The binder covered a mostly helical patch on a response regulator from Geobacter sp., or possibly on one domain of it. Leucines, isoleucines and a tyrosine formed the hydrophobic middle of the patch, and charged residues lay around its rim. All structures here were computed, and every change in binding was predicted rather than measured.

Target sequence: MTESVLFVDDETLILDYLRILFAGEGVRILFANNGAQALEIAGRERISVLVADYRLPVMNGMDLVRLVRERSTDTVPIIMSGYSEFPALRDHVHRERIFRIIPKPWKGVEMVTAVREAIAESRELRGRKGAEGISEHPKACAG

Starting binder, 65 residues in three helices: YSEKIEEVKEKVAEKLRNGDDLKDVLKEGAKELKEIKKEAGKDGETRKEVRSLLKLFKLIELKFN

Co-folded model of the target and the binder:
């Protein structure tokens, strides 16, 4: 099963760059220009990793993370943020279990590394849920 | 020619993911795209795609460099 990564940023240039950057990565990449569009996509697609700019029209990226996770608690969130936004983010990071904050400006290697690690985390969470649903797992019998 | 353009995009992507210098990678990719445009001659679809990518590379360089 191929994981899906949803990028949310109101700047089209950022999304176009991400489309280039992830060419050939073998993951399913989805894009949204605002929170409403992102929520529509999350309602019809399973989102393994959410990468959201903190500064979005109407709602901030933390609001979006909370709303997406109300529908899917195992979505792994990454926030893109400028330095001026860090004080506001500090209070939310622990509470919302933000996987990674990527400071702007970011390099391609930083973004790809973060997304790869988030995908690995998403796979582990899905594997853990699957194991919990199969009570006869060999480890459980080792007692 | 679409395949050649996609190969350039994937090469650029790989180099950027490996941490190579943004300006150098985009400059090299632009050279390859210009060669494809020259080889394609009057293929309007290929010329338009190359032109769009060259503009995008320049904007990315200005924003991220």
């Amino acid at each position: 099963m191929t994981e899906s990564v949803l990028f949310v940023d109101d700047e089209t240039l950022i999304l176009d760059y991400l489309r280039i950057l992830f060419a050939g990565e073998g993951v399913r990449i989805l894009f949204a220009n605002n929170g409403a569009q992102a929520l529509e996509i999350a309602g019809r697609e399973r989102i393994s990793v959410l990468v959201a700019d903190y500064r979005l029209p109407v709602m901030n990226g933390m609001d979006l993370v909370r709303l997406v996770r109300e529908r899917s608690t195992d979505t792994v969130p990454i926030i893109m943020s400028g330095y001026s936004e860090f004080p506001a983010l500090r209070d939310h990071v622990h509470r919302e279990r933000i996987f990674r904050i990527i400071p702007k400006p970011w390099k391609g290697v930083e973004m790809v590394t973060a997304v790869r690690e988030a995908i690995a985390e998403s796979r582990e969470l899905r594997g853990r849920k699957g194991a919990e649903g199969i009570s006869e797992h060999p480890k459980a019998c080792a007692g | 020619y679409s395949e050649k353009i996609e190969e350039v995009k994937e090469k650029v992507a790989e180099k950027l993911r490996n941490g190579d210098d943004l300006k150098d990678v985009l400059k090299e990719g632009a050279k390859e795209l210009k060669e494809i445009k020259k080889e394609a001659g009057k293929d309007g679809e290929t010329r338009k795609e190359v032109r769009s990518l060259l503009k995008l590379f320049k904007l990315i360089e200005l924003k991220f460099n």

From the binder's first helix, Ala13 lay against target Leu21 and Leu16 against target Tyr17, while Arg17 paired with target Glu25. The third helix covered target Leu13, Ile14, Tyr17 and Ile20, and its Lys63 paired with target Glu11. Each round was built on, and compared with, the best design so far, called the reference.

The first round changed Gly19 to Phe and Lys63 to Asn, and came out far behind in the prediction. Binder Gly19, in a loop, had grazed target Val109, while Lys63 had rested on target Leu13 and Ile14 as it reached Glu11. Asparagine cannot form a salt bridge, and phenylalanine may have strained the loop, but the variant could not be placed reliably on the target.

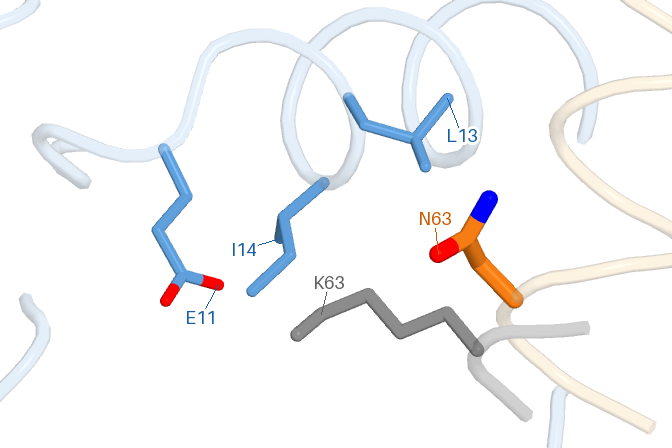
Binder Lys63 to Asn, with the old side chain gray, the new one orange, and target Glu11, Leu13 and Ile14 blue. These views use one predicted model apiece and draw its polar contacts as dashes; the text counts only contacts that most of the models share.

Replacing Arg17 with Asn and Lys63 with Asp was predicted to be very damaging. Besides its salt bridge, binder Arg17 had hydrogen bonded to the backbone of target Leu21 and Ala23. No dependable complex emerged, plausibly because both positive charges were gone and Asp63 would have faced the like charge of target Glu11.

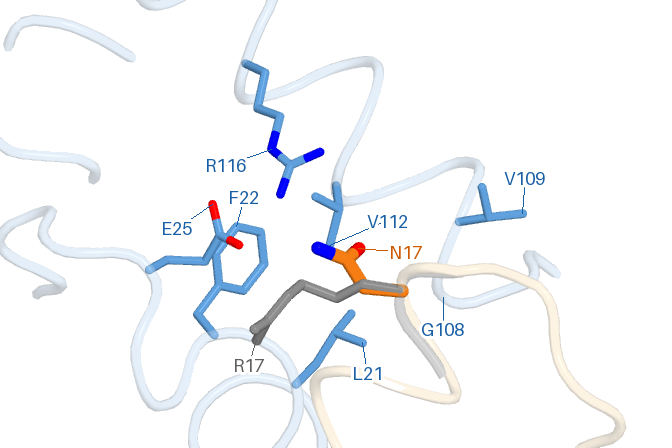
Binder Arg17 to Asn, laid onto the reference pose near target Leu21, Glu25 and Val112.

With Leu16 to Phe and Leu56 to Met, the design was expected to be a much weaker binder. These binder leucines had touched target Tyr17 and target Asp16 and Ile20, respectively. A bulky ring or a longer chain may have fitted poorly, although the binding arrangement was too uncertain to tell.

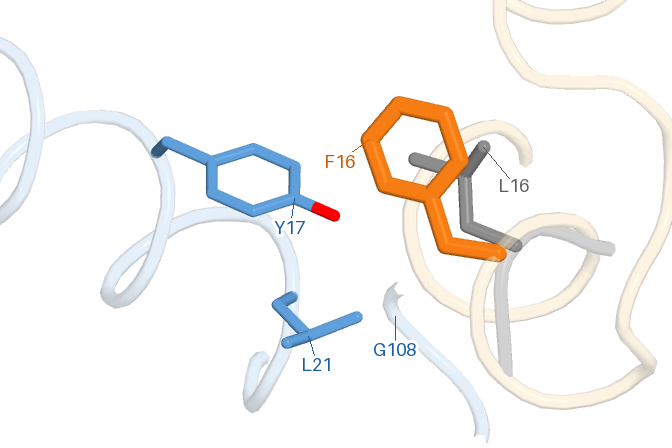
Binder Leu16 to Phe beside target Tyr17, Leu21 and Gly108.

Val12 to Gln and Ala13 to Phe together fell far behind in the prediction. In the binder's first helix, Val12 had brushed target Ile20 and Ala13 had met target Leu21. No trustworthy pose was found. One reading was that a phenyl ring could not fit where a methyl group had sufficed.

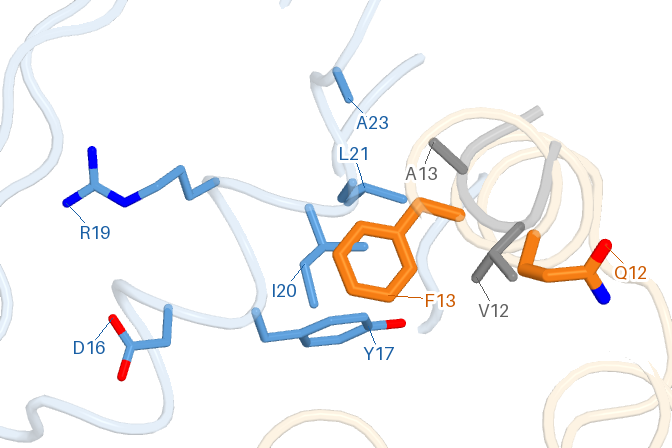
Binder Val12 to Gln and Ala13 to Phe, overlaid on the reference pose near target Ile20 and Leu21.

The next round, Arg17 to Lys with Leu56 to His, was predicted to be severely damaging. Lysine retained the charge that faced target Glu25, but lacked the branched guanidinium group suited to reaching several acceptors. Histidine put a polar ring where binder Leu56 had covered target Ile20. Either could have mattered, and the new contacts remained unresolved.

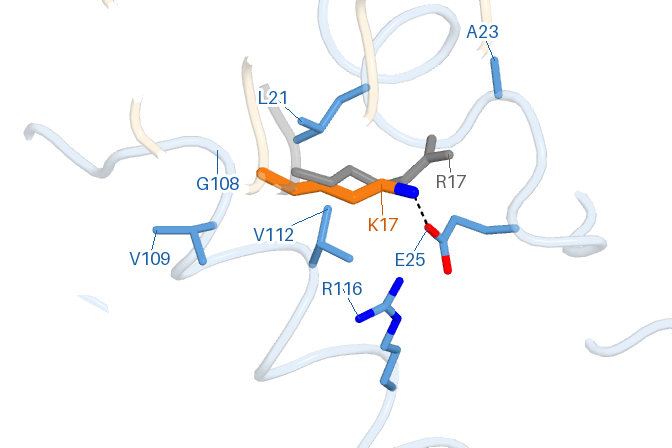
Binder Arg17 to Lys among target Leu21, Ala23, Glu25 and Arg116.

Leu59 to Met and Ile60 to Leu, both in the third helix, gave what was expected to be a weaker binder. Binder residue 59 still touched target Leu13, and residue 60 kept target Tyr17 while adding Leu13. The contacts did not explain the decline. The starting design remained the reference.

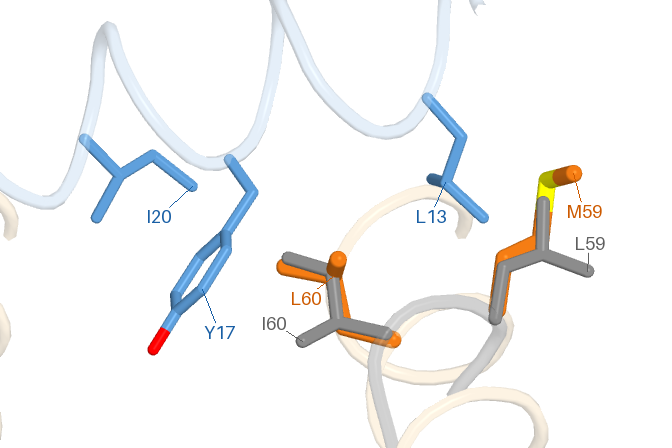
Binder Leu59 to Met and Ile60 to Leu opposite target Leu13, Tyr17 and Ile20.

Leu16 to Val with Lys63 to Arg came out ahead in the prediction and became the reference. Binder Val16 met target Leu21 and Gly108 instead of Tyr17. Binder Arg63 preserved the salt bridge to target Glu11 and the contacts with Leu13 and Ile14, though it approached the positive Lys104. Meanwhile binder Leu56 and Phe57 lost touch with target Ile20. Arginine may have paired better with the glutamate, but the replacements were not separated.

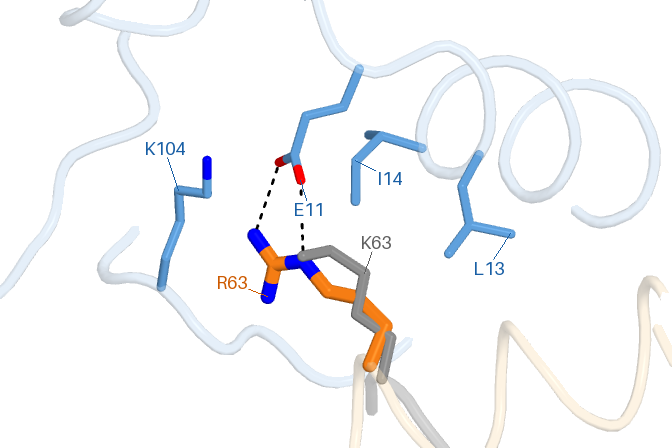
Binder Lys63 to Arg with target Glu11, Leu13, Ile14 and Lys104.

Arg17 to His and Leu56 to Val were predicted to be damaging as a pair. Binder His17 stayed on target Val112 and hydrogen bonded to Arg116, but the Glu25 salt bridge and both backbone hydrogen bonds vanished. Binder Val56 still met target Asp16. New contacts from binder Glu10 and Val12 apparently did not compensate.

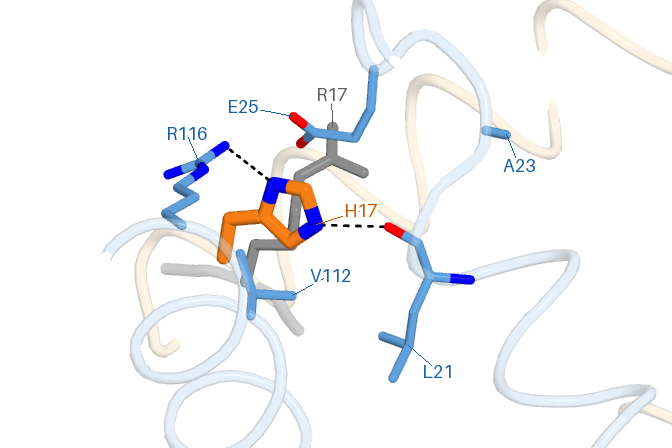
Binder Arg17 to His near target Glu25, Val112 and Arg116.

A much weaker binder was expected from Leu22 to Met with Leu53 to Gln. Binder Leu22, in the second helix, had only skimmed target Tyr17, as Leu53 in the third had skimmed Ile20. Such light contacts hardly explained why no reliable complex was found. The leucines may have supported the binder's own helical bundle, a job for which polar glutamine is poorly suited.

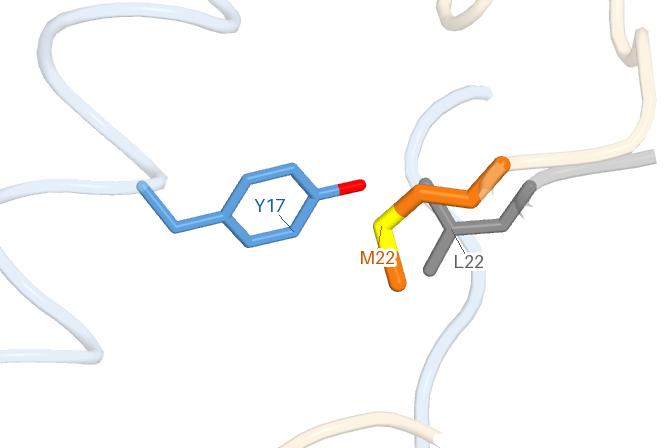
Binder Leu22 to Met next to target Tyr17.

Val16 to Ala and Ile60 to Met left the design far behind in the prediction. Binder Ala16 gave up target Leu21 and Gly108, while its backbone hydrogen bonded to that of Val109. Binder Met60 touched target Leu13 as well as Tyr17, and binder Leu22 and Leu56 also gained contacts. Lost bulk at position 16, or methionine's flexibility, may have outweighed these additions.

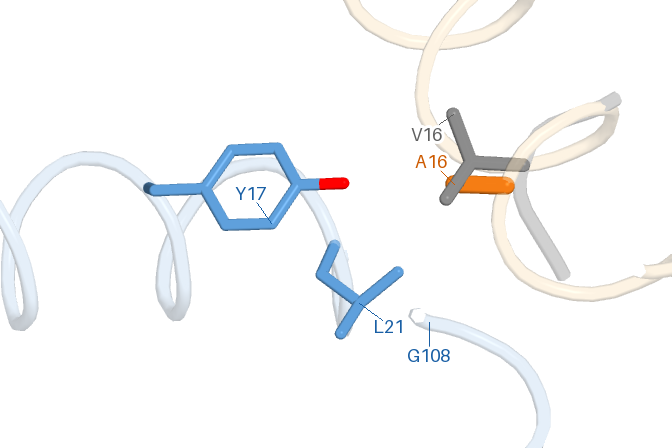
Binder Val16 to Ala facing target Tyr17, Leu21 and Gly108.

The combination of Lys4 to Phe and Ala13 to Gly was predicted to be advantageous, and both were carried forward. Binder position 4 had no lasting target contact in either form, and Gly13 only grazed target Ile20 and Leu21, where alanine had rested. Binder Glu10 now reached target Ala23, and Val12 and Phe57 reached Ile20, although Val16 lost Gly108. Removing the methyl group perhaps let neighbouring residues settle closer, but a contribution from Phe4 could not be excluded.

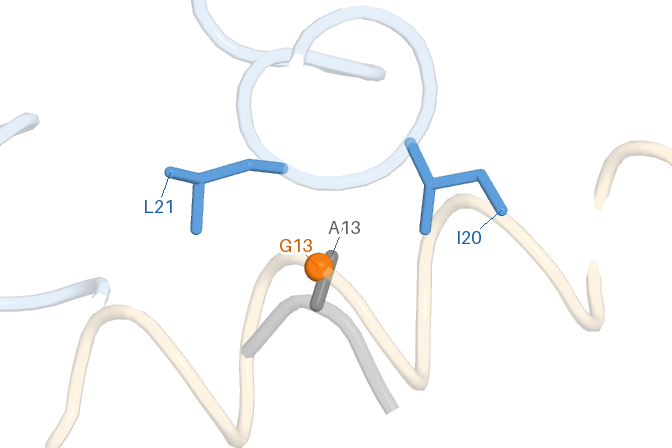
Binder Ala13 to Gly over target Ile20 and Leu21.

After Val12 to Thr and Arg63 to Ile, the design was expected to be a far weaker binder. Binder Thr12 still met target Ile20, and Ile63 still met target Leu13. The conspicuous loss was the salt bridge to target Glu11, a likely cause, though threonine also brought a hydroxyl to a hydrophobic contact.

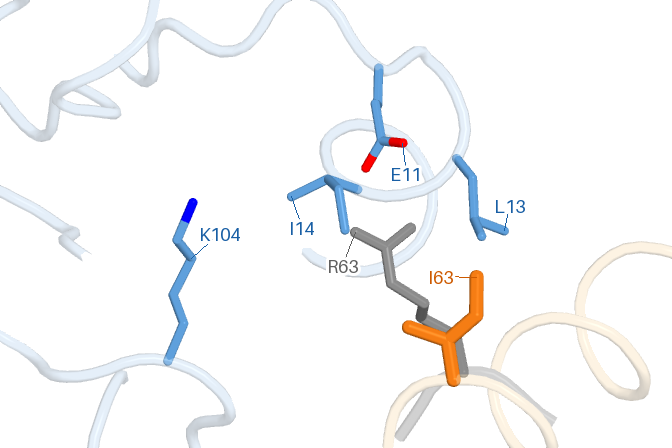
Binder Arg63 to Ile beside target Glu11, Leu13, Ile14 and Lys104.

Lys9 to Ile with Val16 to Leu came out ahead in the prediction, giving a new reference. Binder Lys9 had hardly reached target Ile20, whereas Ile9 lay against it, a natural pairing of nonpolar side chains. The restored Leu16 returned to target Tyr17, and binder Arg17 added packing against target Leu21. This reversal suggested that valine had not been essential to the earlier gain, although neither round isolated it.

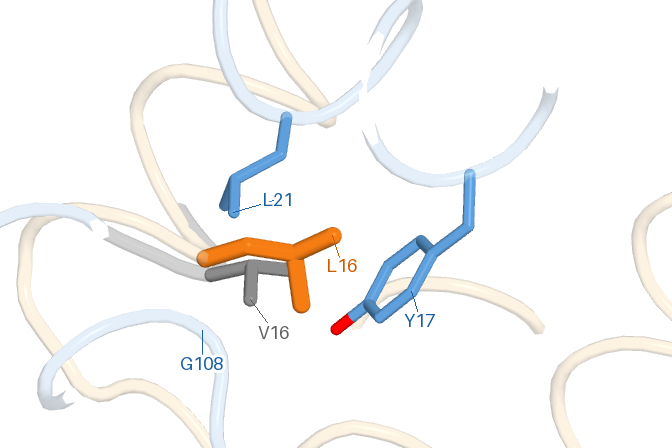
Binder Val16 to Leu near target Tyr17, Leu21 and Gly108.

Heavy damage was predicted for Leu56 to His with Ile60 to Ala. Binder His56 hydrogen bonded to target Asp16 but abandoned Ile20, and Ala60 met target Tyr17 with a much smaller side chain. An exposed hydrogen bond competes with water, so it probably could not repay the lost hydrophobic cover.

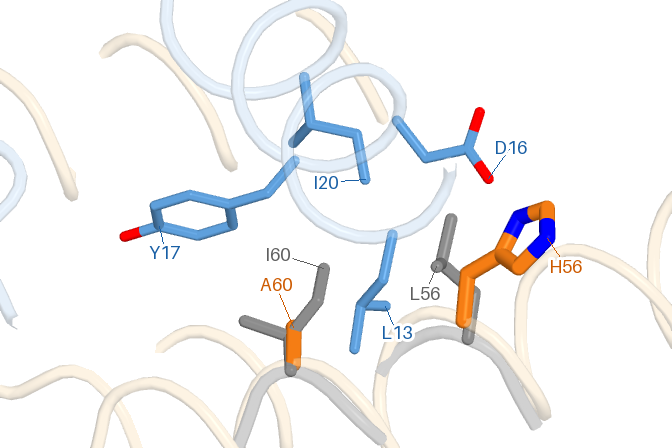
Binder Leu56 to His and Ile60 to Ala along target Leu13, Asp16, Tyr17 and Ile20.

Arg17 to Lys, this time with Leu59 to Lys, finished far behind in the prediction. Binder Lys17 kept the salt bridge to target Glu25 and the hydrogen bond to Ala23, but lost both its hydrogen bond and its packing with Leu21. Binder Lys59 remained on target Leu13, bringing a charge to a nonpolar spot. Charge alone seemed insufficient at position 17, though Lys59 may have shared the blame.

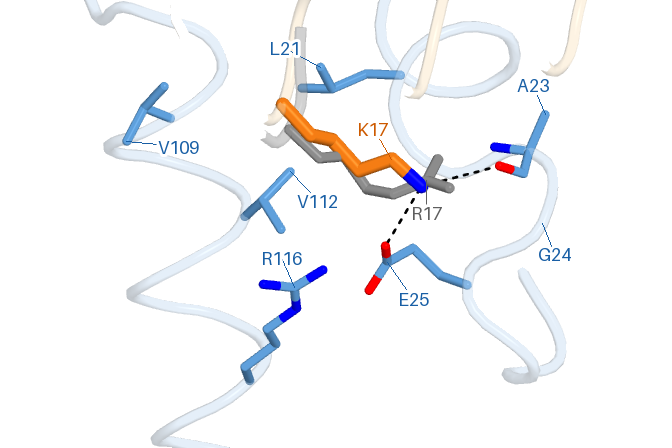
Binder Arg17 to Lys with target Leu21, Ala23, Glu25 and Val112.

Arg17 to Val and Arg63 to Leu were expected to make a much weaker binder. Binder Val17 retained only target Val112, and Leu63 only target Leu13. Both salt bridges and the backbone hydrogen bonds disappeared, suggesting that hydrophobic contact could not substitute for polar pairing at the rim.

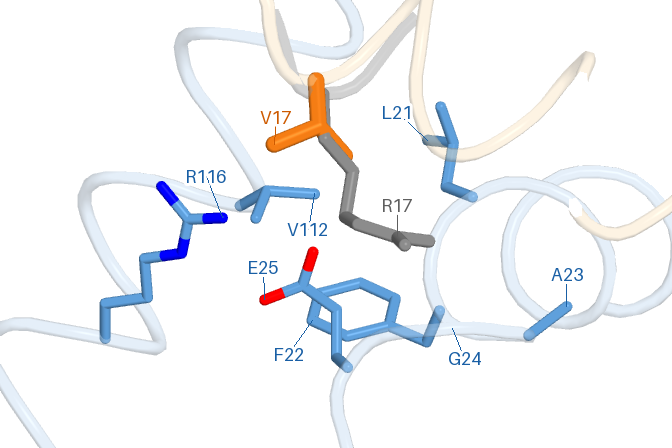
Binder Arg17 to Val amid target Leu21, Ala23, Glu25 and Val112.

The best design overall was the reference that emerged from Lys9 to Ile and Val16 to Leu. Its net replacements were Lys4 to Phe, Lys9 to Ile, Ala13 to Gly and Lys63 to Arg. It came out far ahead of the start in the prediction, with a confidently modelled interface.

Final binder: YSEFIEEVIEKVGEKLRNGDDLKDVLKEGAKELKEIKKEAGKDGETRKEVRSLLKLFKLIELRFN

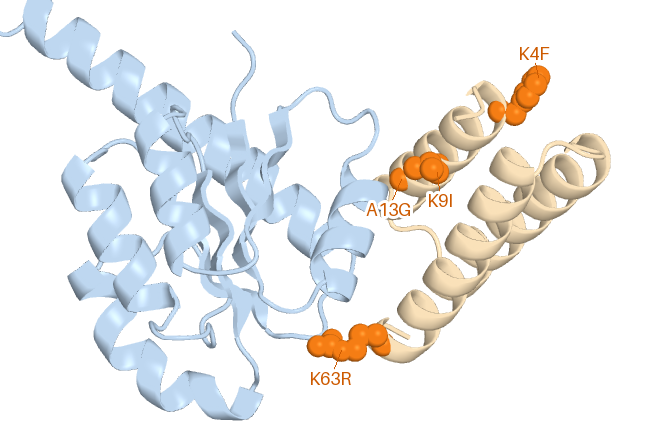
The final complex, with the target pale blue, the binder pale orange and side chains that differ from the start as orange spheres.

The predictions favored a hydrophobic centre held between two arginines. Binder Ile9, Val12, Leu56 and Phe57 surrounded target Ile20; binder Leu16, Leu22, Ile60 and Phe64 gathered on target Tyr17; and binder Leu59 covered target Leu13. At one edge binder Arg17 engaged target Glu25 and the nearby backbone, and at the other Arg63 paired with target Glu11. A very small residue suited binder position 13. Since replacements came in pairs, the cautions for single positions were inferences: the predictions went against designs that replaced Arg17, removed the positive charge at 63, put a large ring at 13 or 16, or exchanged the third helix's leucines and isoleucine for smaller, more polar or more flexible side chains.